Designing a nanobody against a Bacteroidota endonuclease

A tryptophan in a loop, with a second tryptophan on the helix just beyond it, marks the site considered here on an endonuclease from Bacteroidota. The binder is a 126-residue nanobody, numbered sequentially like the target rather than by an antibody scheme. All structures and effects are predicted, not measured, and real binding may differ.

Target: MGKNGYVYIVSNTHRTMFYIGVTSDLESRAYQHENGLMKGFSKKYNCVDLIYYEVFNHIEPAIAREKVLKKWKREWKERIILEMNPEMRRLNDEVFRFN

Starting nanobody: QVQLQESGGGLVQAGGSLRLSCAASGSFSYNGYIGWYRQAPGKEREFVAGITLLGGTNYADSVKGRFTISRDNAKNTVYLQMNSLKPEDTAVYYCAVRVLIPGGPDTPPQPPITYWGQGTQVTVSS

Backbone model:
């Protein structure tokens, strides 16, 4: 039960769509998005670029945070993304490179 | 609430090595970045090294090539390997994180808050 939880945002090439998810394994989930293995909204809009994440030391708070972020307007999501990742760069390669 | 515990400090001769640890515990969230800072007597606290969740690292010029930062995400622990130590490296070393302020669905995001560990003393004798 001591696994971390991660809330994350993936986006399309033009950064016009944000998909918010939660996982106990960020590397695996980022791989699934990048390779088109997810279903629903993220696949429909080709949201494959990981641009933001938050680390929680338990999954339950991460799930609660995901629900909050899904209710936020775009401006608020942009503020937290830009604070961490001002250029909205793809973070996917950094995750894979170090595991 | 977050707790940061530094360990691994001590007395070492110039040219020696030490490995510092920073373990994060408690209930908190953050952006994954952990930084090491140090403060020598009579000086301001200065940045030493930092590491992102994804493994990106950055170092102060004064320690490049001698210090290596690494992390174990499963343990929420960051390490600072300090080689070729000099008397000038003598300081209290602190780790720090920027903790996210949770909000509700109707509360705009707030800037994160910096939390510091208690520090661990490193003394390098000539």
């Amino acid at each position: 039960m001591g696994k971390n939880g991660y809330v994350y945002i993936v986006s399309n090439t033009h950064r016009t769509m944000f998909y918010i998810g939660v996982t106990s394994d960020l590397e695996s989930r980022a791989y699934q998005h990048e390779n088109g293995l997810m279903k629903g909204f993220s696949k429909k809009y080709n949201c494959v670029d990981l641009i933001y994440y938050e680390v929680f030391n338990h999954i339950e708070p991460a799930i609660a945070r995901e629900k909050v972020l899904k209710k936020w307007k775009r401006e608020w999501k942009e503020r937290i993304i830009l604070e961490m990742n001002p250029e909205m760069r793809r973070l996917n390669d950094e995750v894979f490179r170090f595991n | 609430q977050v707790q940061l515990q530094e360990s691994g400090g001590g007395l070492v001769q110039a040219g020696g090595s030490l490995r510092l640890s920073c373990a994060a515990s408690g209930s908190f969230s953050y952006n994954g970045y952990i930084g090491w800072y140090r403060q020598a007597p009579g000086k301001e606290r200065e940045f030493v090294a930092g590491i992102t969740l994804l493994g990106g690292t950055n170092y102060a010029d004064s320690v490049k090539g001698r210090f290596t930062i690494s992390r174990d995400n499963a343990k929420n622990t960051v390490y600072l390997q300090m080689n070729s130590l000099k008397p000038e490296d003598t300081a209290v070393y602190y780790c720090a994180v920027r903790v996210l302020i949770p909000g509700g669905p109707d509360t705009p995001p707030q800037p994160p808050i910096t939390y510091w560990g208690q520090g661990t003393q490193v003394t390098v004798s000539s």

At the outset, CDR1 lies along target residues V55 to N57, CDR2 rests near target Y53, and a proline-rich CDR3 reaches target W72 and W76. Each design modifies the running best, initially this nanobody, and is compared with it.

The G103->P variant's predicted affinity decreases. This CDR3 glycine only grazes target R65 and V68, whereas proline packs on target W72. Despite some gains elsewhere, binder G104 loses its backbone hydrogen bond to W72 and binder P105 leaves target K71. A stiffer backbone may misplace these neighbors.

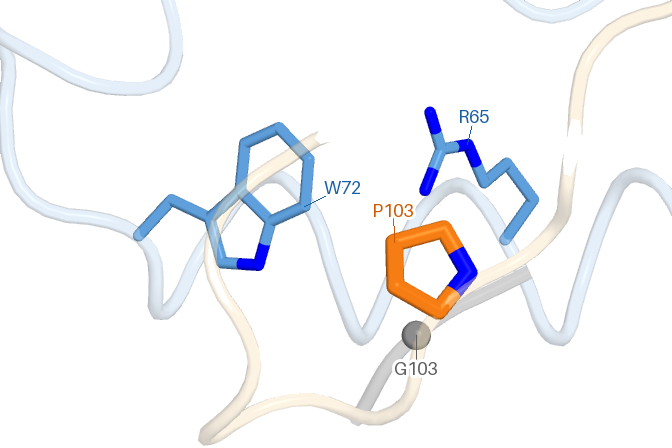
G103->P near target R65 and W72, with the old side chain gray, the new one orange and target residues blue. In every panel, a dashed line is a polar contact in that particular model; the text goes by what most predictions agree on, which may be fewer bonds.

Upon P108->V, the complex is expected to form less readily. Both residues pack on target W76, so the contacts do not explain the loss. Proline may help hold CDR3 in shape.

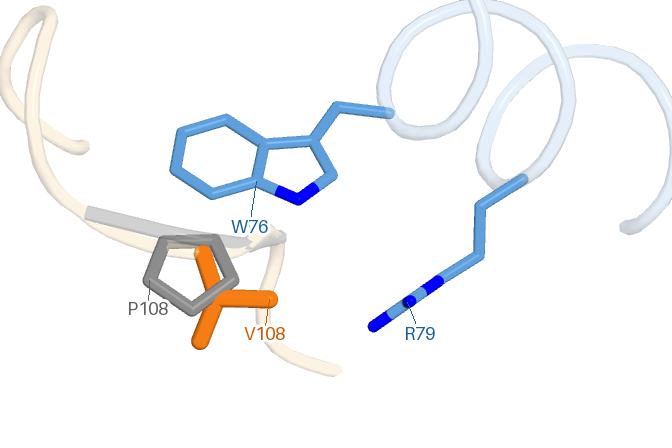
P108->V with target W76 and R79.

With S29->A, predicted binding goes up. This CDR1 position packs on target F56 before and after. Removing the hydroxyl plausibly leaves a better partner for the nonpolar ring. A29 enters the running best.

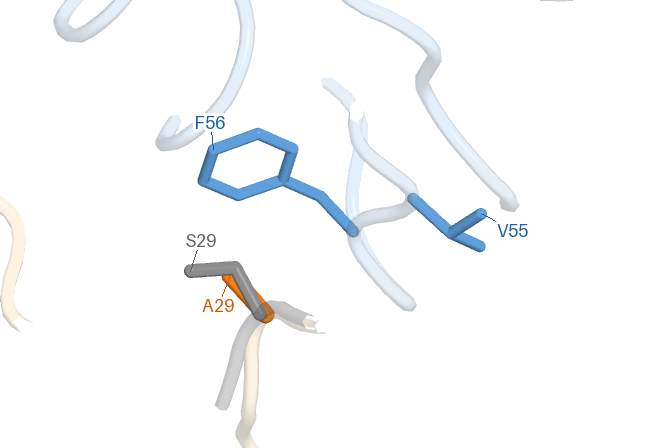
S29->A with target V55 and F56.

Variant F28->V/L54->N is computed to be strongly affinity-lowering. In the running best, binder F28 packs on target N57 and hydrogen-bonds to it through the backbone, while valine merely brushes target F56. In CDR2, asparagine packs on target L91 and E94, which leucine only skims in this model. The pose shifts, and binder Y30 and L53 lose packing on target V55 and Y6, respectively. Neither change can be blamed alone.

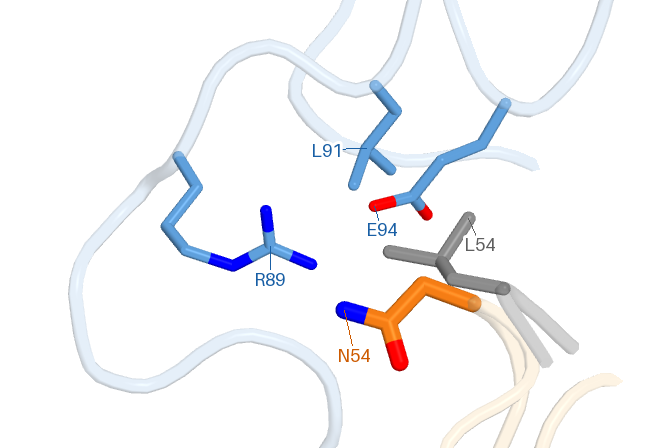
L54->N with target R89, L91 and E94, the old binder laid onto the new pose.

Against the running best, Y30->K is predicted to bind far worse. Lysine still packs on target V55 and adds a hydrogen bond to target N57, but tyrosine's backbone-to-backbone bond with V55 is gone. The pose shifts, and binder G26 and F28 lose backbone bonds to N57. The aromatic side chain may keep CDR1 aligned with the target strand.

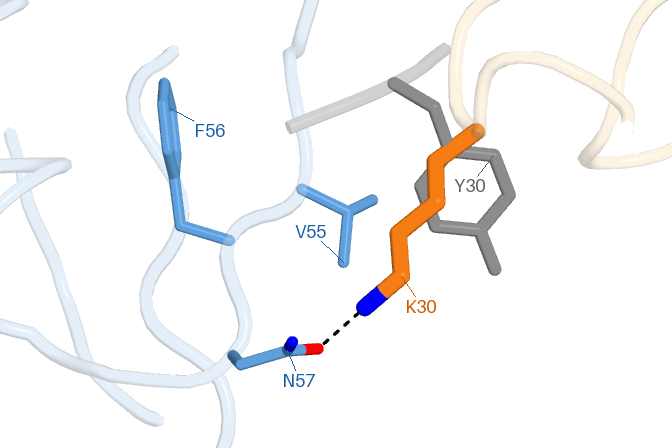
Y30->K with target V55, F56 and N57.

The A29->M variant's modelled affinity decreases. Methionine keeps alanine's packing on target F56 and also reaches target R65. The extra contact brings no benefit, perhaps because a long side chain fits poorly here.

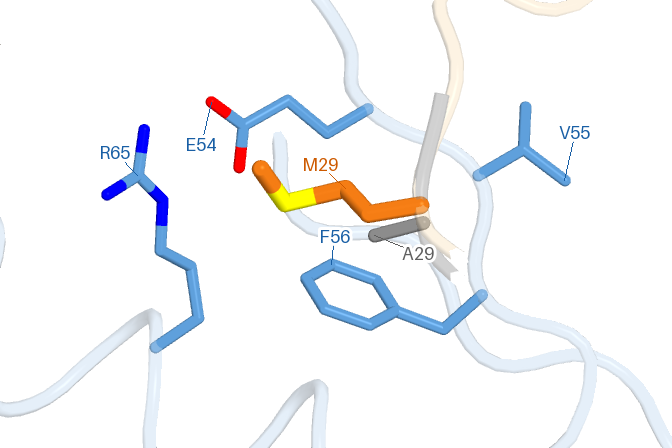
A29->M with target E54, V55, F56 and R65.

Upon P102->L, the complex is predicted to form more readily. This CDR3 proline has no steady target contact, but leucine packs on target F56 and R65. It probably covers the ring and the nonpolar stem of the arginine. L102 joins A29 in the running best.

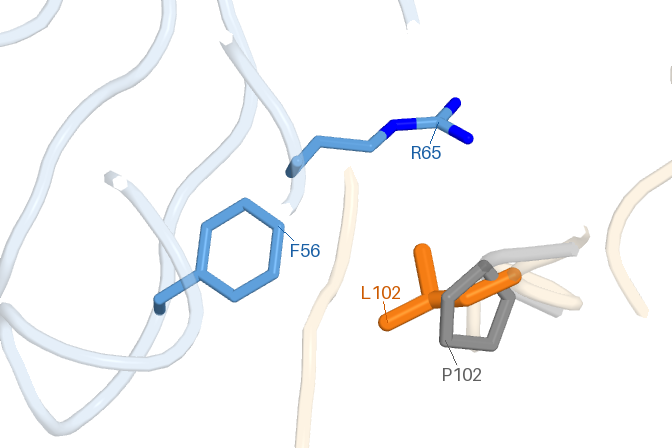
P102->L with target F56 and R65.

What happens to expected binding with P109->W is that it goes down. Proline, in CDR3, nestles against target W72, W76, R79 and I80. Tryptophan keeps the last two and adds target E83, but loses both target tryptophans. The compact ring seems to suit this niche better.

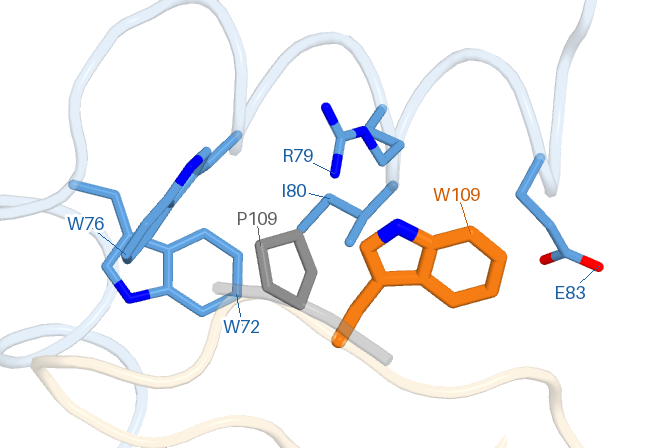
P109->W with target W72, W76, R79, I80 and E83.

Variant L54->W is predicted to preserve affinity. Leucine here packs on target Y53, L91, E94 and V95, and tryptophan trades them for target L26. One hydrophobic arrangement apparently substitutes for another, and the running best keeps leucine.

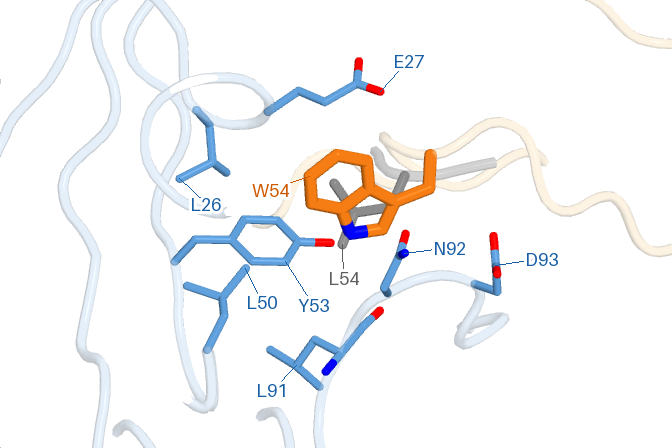
L54->W with target L26, E27, L50, Y53, L91, N92 and D93.

Compared with the running best, Y30->D is computed to bind far worse. Tyrosine packs on target V55 and pairs with its backbone, whereas with aspartate no reliable pose emerges, so there are no new contacts to read. As with lysine, a charged residue seems a poor replacement for the ring.

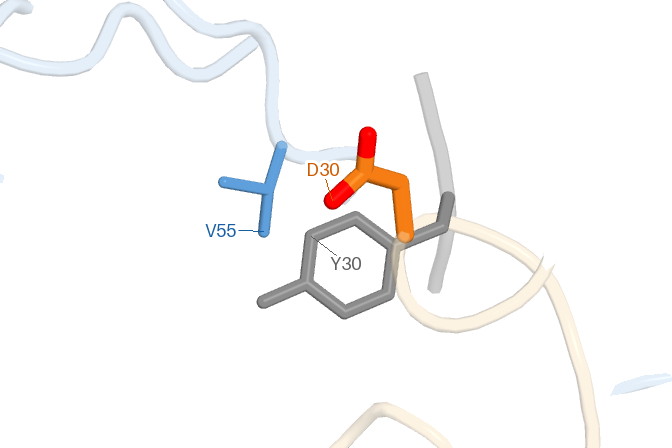
Y30->D with target V55.

The D106->Y variant's predicted affinity is maintained. Aspartate at this CDR3 position grazes target W76, and tyrosine only grazes W76 and target K71. An aromatic ring appears to add little at the fringe of the interface, and D106 stays.

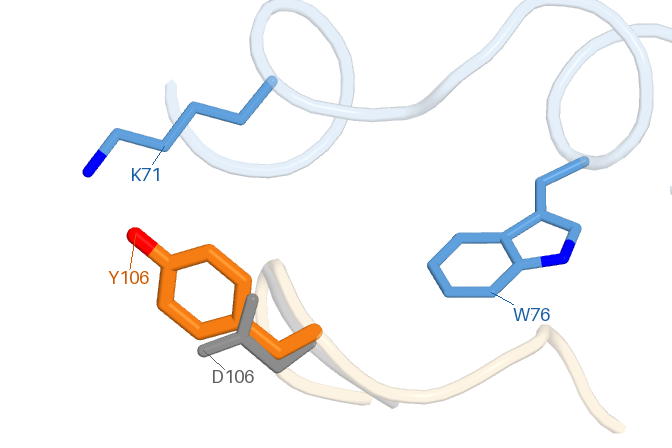
D106->Y with target K71 and W76.

Upon T107->V, the complex is expected to form about as readily. These similarly shaped residues both make only glancing contact with target W72 and W76. Binder L102 gains a backbone hydrogen bond to target R65, without evident benefit, and the change is not kept.

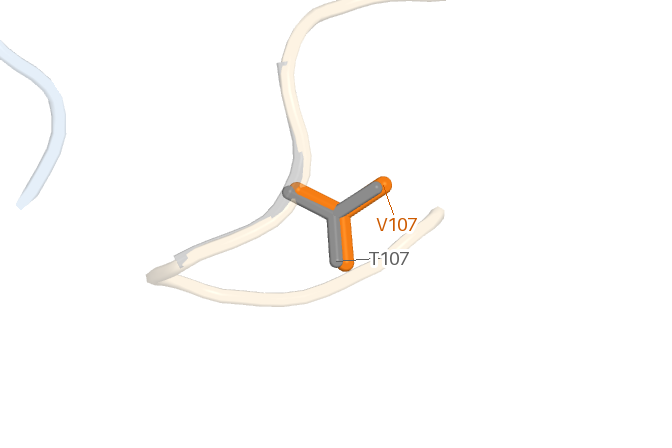
T107->V, with no target residue close enough to be drawn.

With L53->G/L54->F, modelled binding goes up. Binder L53 packs on target Y6, Y53 and V55, while glycine retains only a light touch on V55. Phenylalanine at 54 keeps target Y53 and V95, and exchanges target L91 and E94 for Y6 and L26. Binder N31 also gains hydrogen bonds to target Y52 and the backbone of target Y53, on which it now packs. Glycine may make room for the ring to enter this hydrophobic patch, though the two effects cannot be separated. Both changes enter the running best.

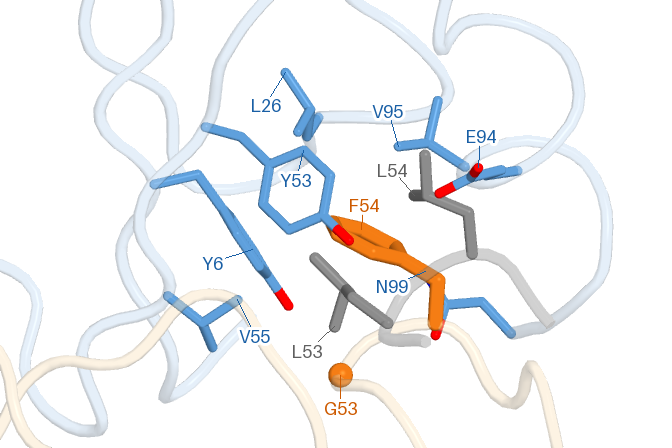
L53->G/L54->F with target Y6, L26, Y53, V55, E94, V95 and N99.

Variant F54->S/G103->W is predicted to lower affinity. Serine hydrogen-bonds to target Y53 and E94 but gives up phenylalanine's packing on target Y6 and L26. Tryptophan, like glycine, hardly meets target V68. Binder L102 and G104 lose backbone bonds to target R65 and W72, and binder P112 leaves target E83. Either lost hydrophobic cover or a disturbed CDR3 could be responsible.

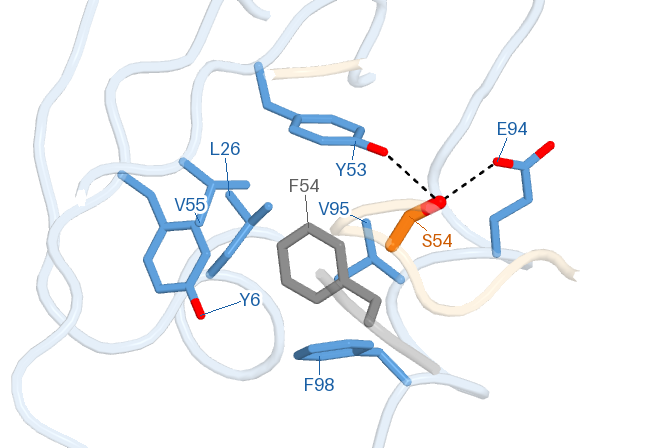
F54->S with target Y6, L26, Y53, V55, E94, V95 and F98.

Set beside the running best, I101->T is about equivalent in predicted binding. Both side chains at this CDR3 position only skim target R65, which may explain the tolerance. Binder P112 loses its packing on target E83 at no clear cost. I101 stays.

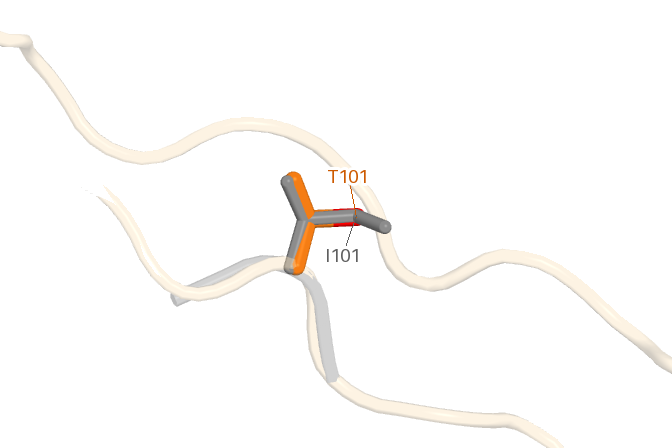
I101->T, with no target residue near enough to show.

The G56->W/P109->I variant's computed affinity decreases sharply. The CDR2 glycine just brushes target R97, while tryptophan packs on target D93 and E94 and hydrogen-bonds to their backbone. Isoleucine at 109 holds target R79 and I80 but loses W72 and W76. Binder N31, L102 and P105 also lose contacts with target Y52, R65 and K71, respectively. The lost tryptophan packing echoes P109->W, although either change may contribute.

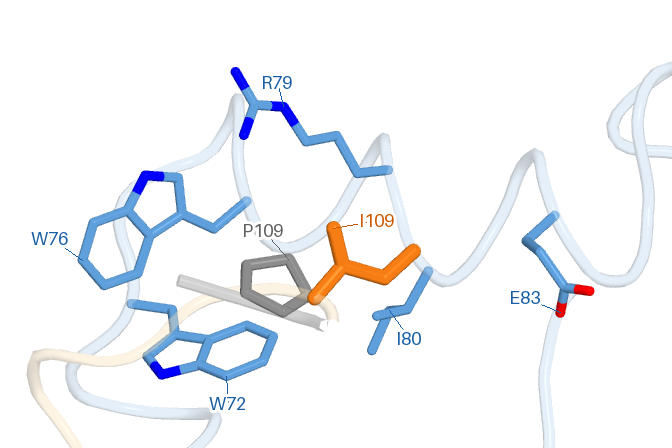
P109->I with target W72, W76, R79, I80 and E83.

Upon F28->L/G56->S, the complex is predicted to form less readily. Leucine preserves phenylalanine's contacts with target N57, and serine adds a hydrogen bond to target E94. Binder G53 gains a backbone bond to target Y53, but binder N31 loses its hold on target Y52 and Y53. That loss may outweigh the gains, though it cannot be assigned to one change.

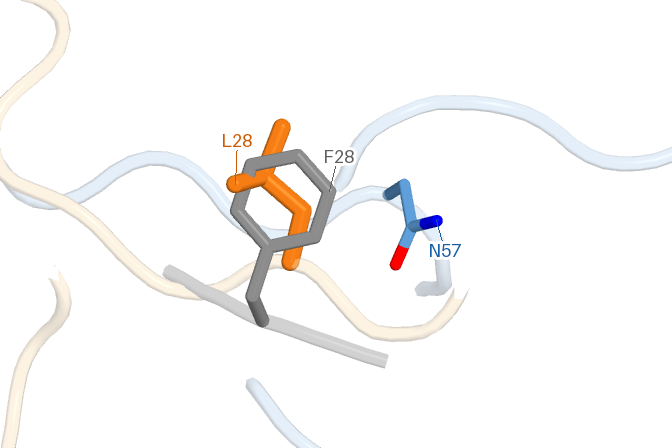
F28->L with target N57.

With L102->T, expected binding goes down. Threonine still packs on target F56 and R65, but the backbone bond to R65 disappears, as does the one from binder G104 to target W72. A shorter, more polar side chain may seat CDR3 less well.

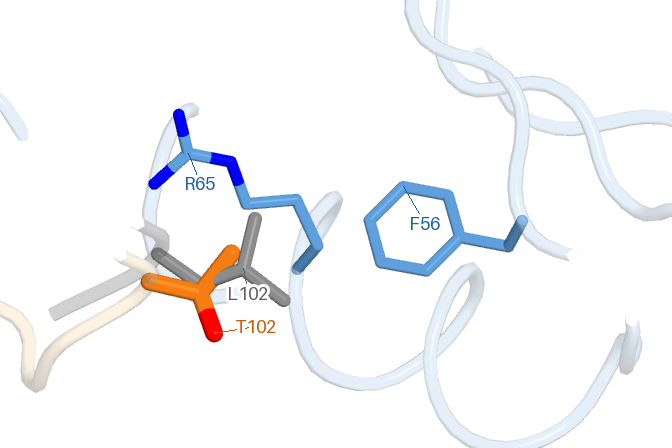
L102->T with target F56 and R65.

The best design overall carries S29->A/L53->G/L54->F/P102->L. It is predicted to bind far better than the start, with a confidently modelled interface.

Final nanobody: QVQLQESGGGLVQAGGSLRLSCAASGSFAYNGYIGWYRQAPGKEREFVAGITGFGGTNYADSVKGRFTISRDNAKNTVYLQMNSLKPEDTAVYYCAVRVLILGGPDTPPQPPITYWGQGTQVTVSS

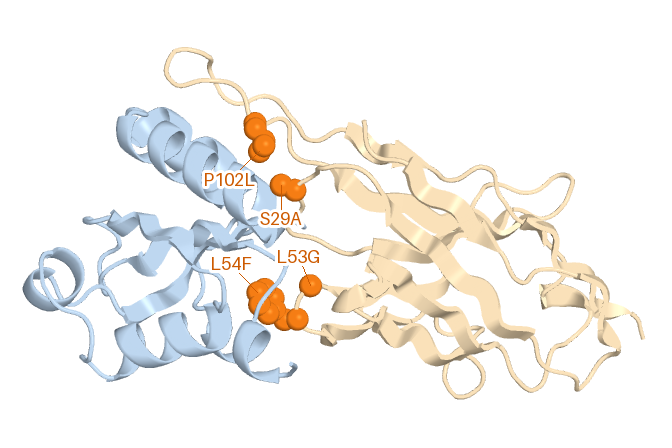
The final complex, with the target pale blue, the binder pale orange and side chains that differ from the start as orange spheres.

Along target V55 to N57, the predictions favor a CDR1 that keeps its backbone hydrogen bonds, with F28 retained, a small nonpolar alanine at 29 and tyrosine at 30. They favor covering target F56 and R65 with leucine at binder 102. At the patch formed by target Y6, L26, Y53 and V95, they favor phenylalanine at binder 54 paired with glycine at 53, with binder N31 bonding to target Y52 and Y53. Around target W72 and W76, they favor binder prolines 108 and 109 and an undisturbed G103 and G104. Binder R98 adds a salt bridge to target E83, though its value is untested.

Binder positions 101, 106 and 107 tolerate the changes tried. The predictions argue against charge at 30, a long side chain at 29, replacing proline at 108 or 109, and new contacts that come at the expense of existing backbone bonds.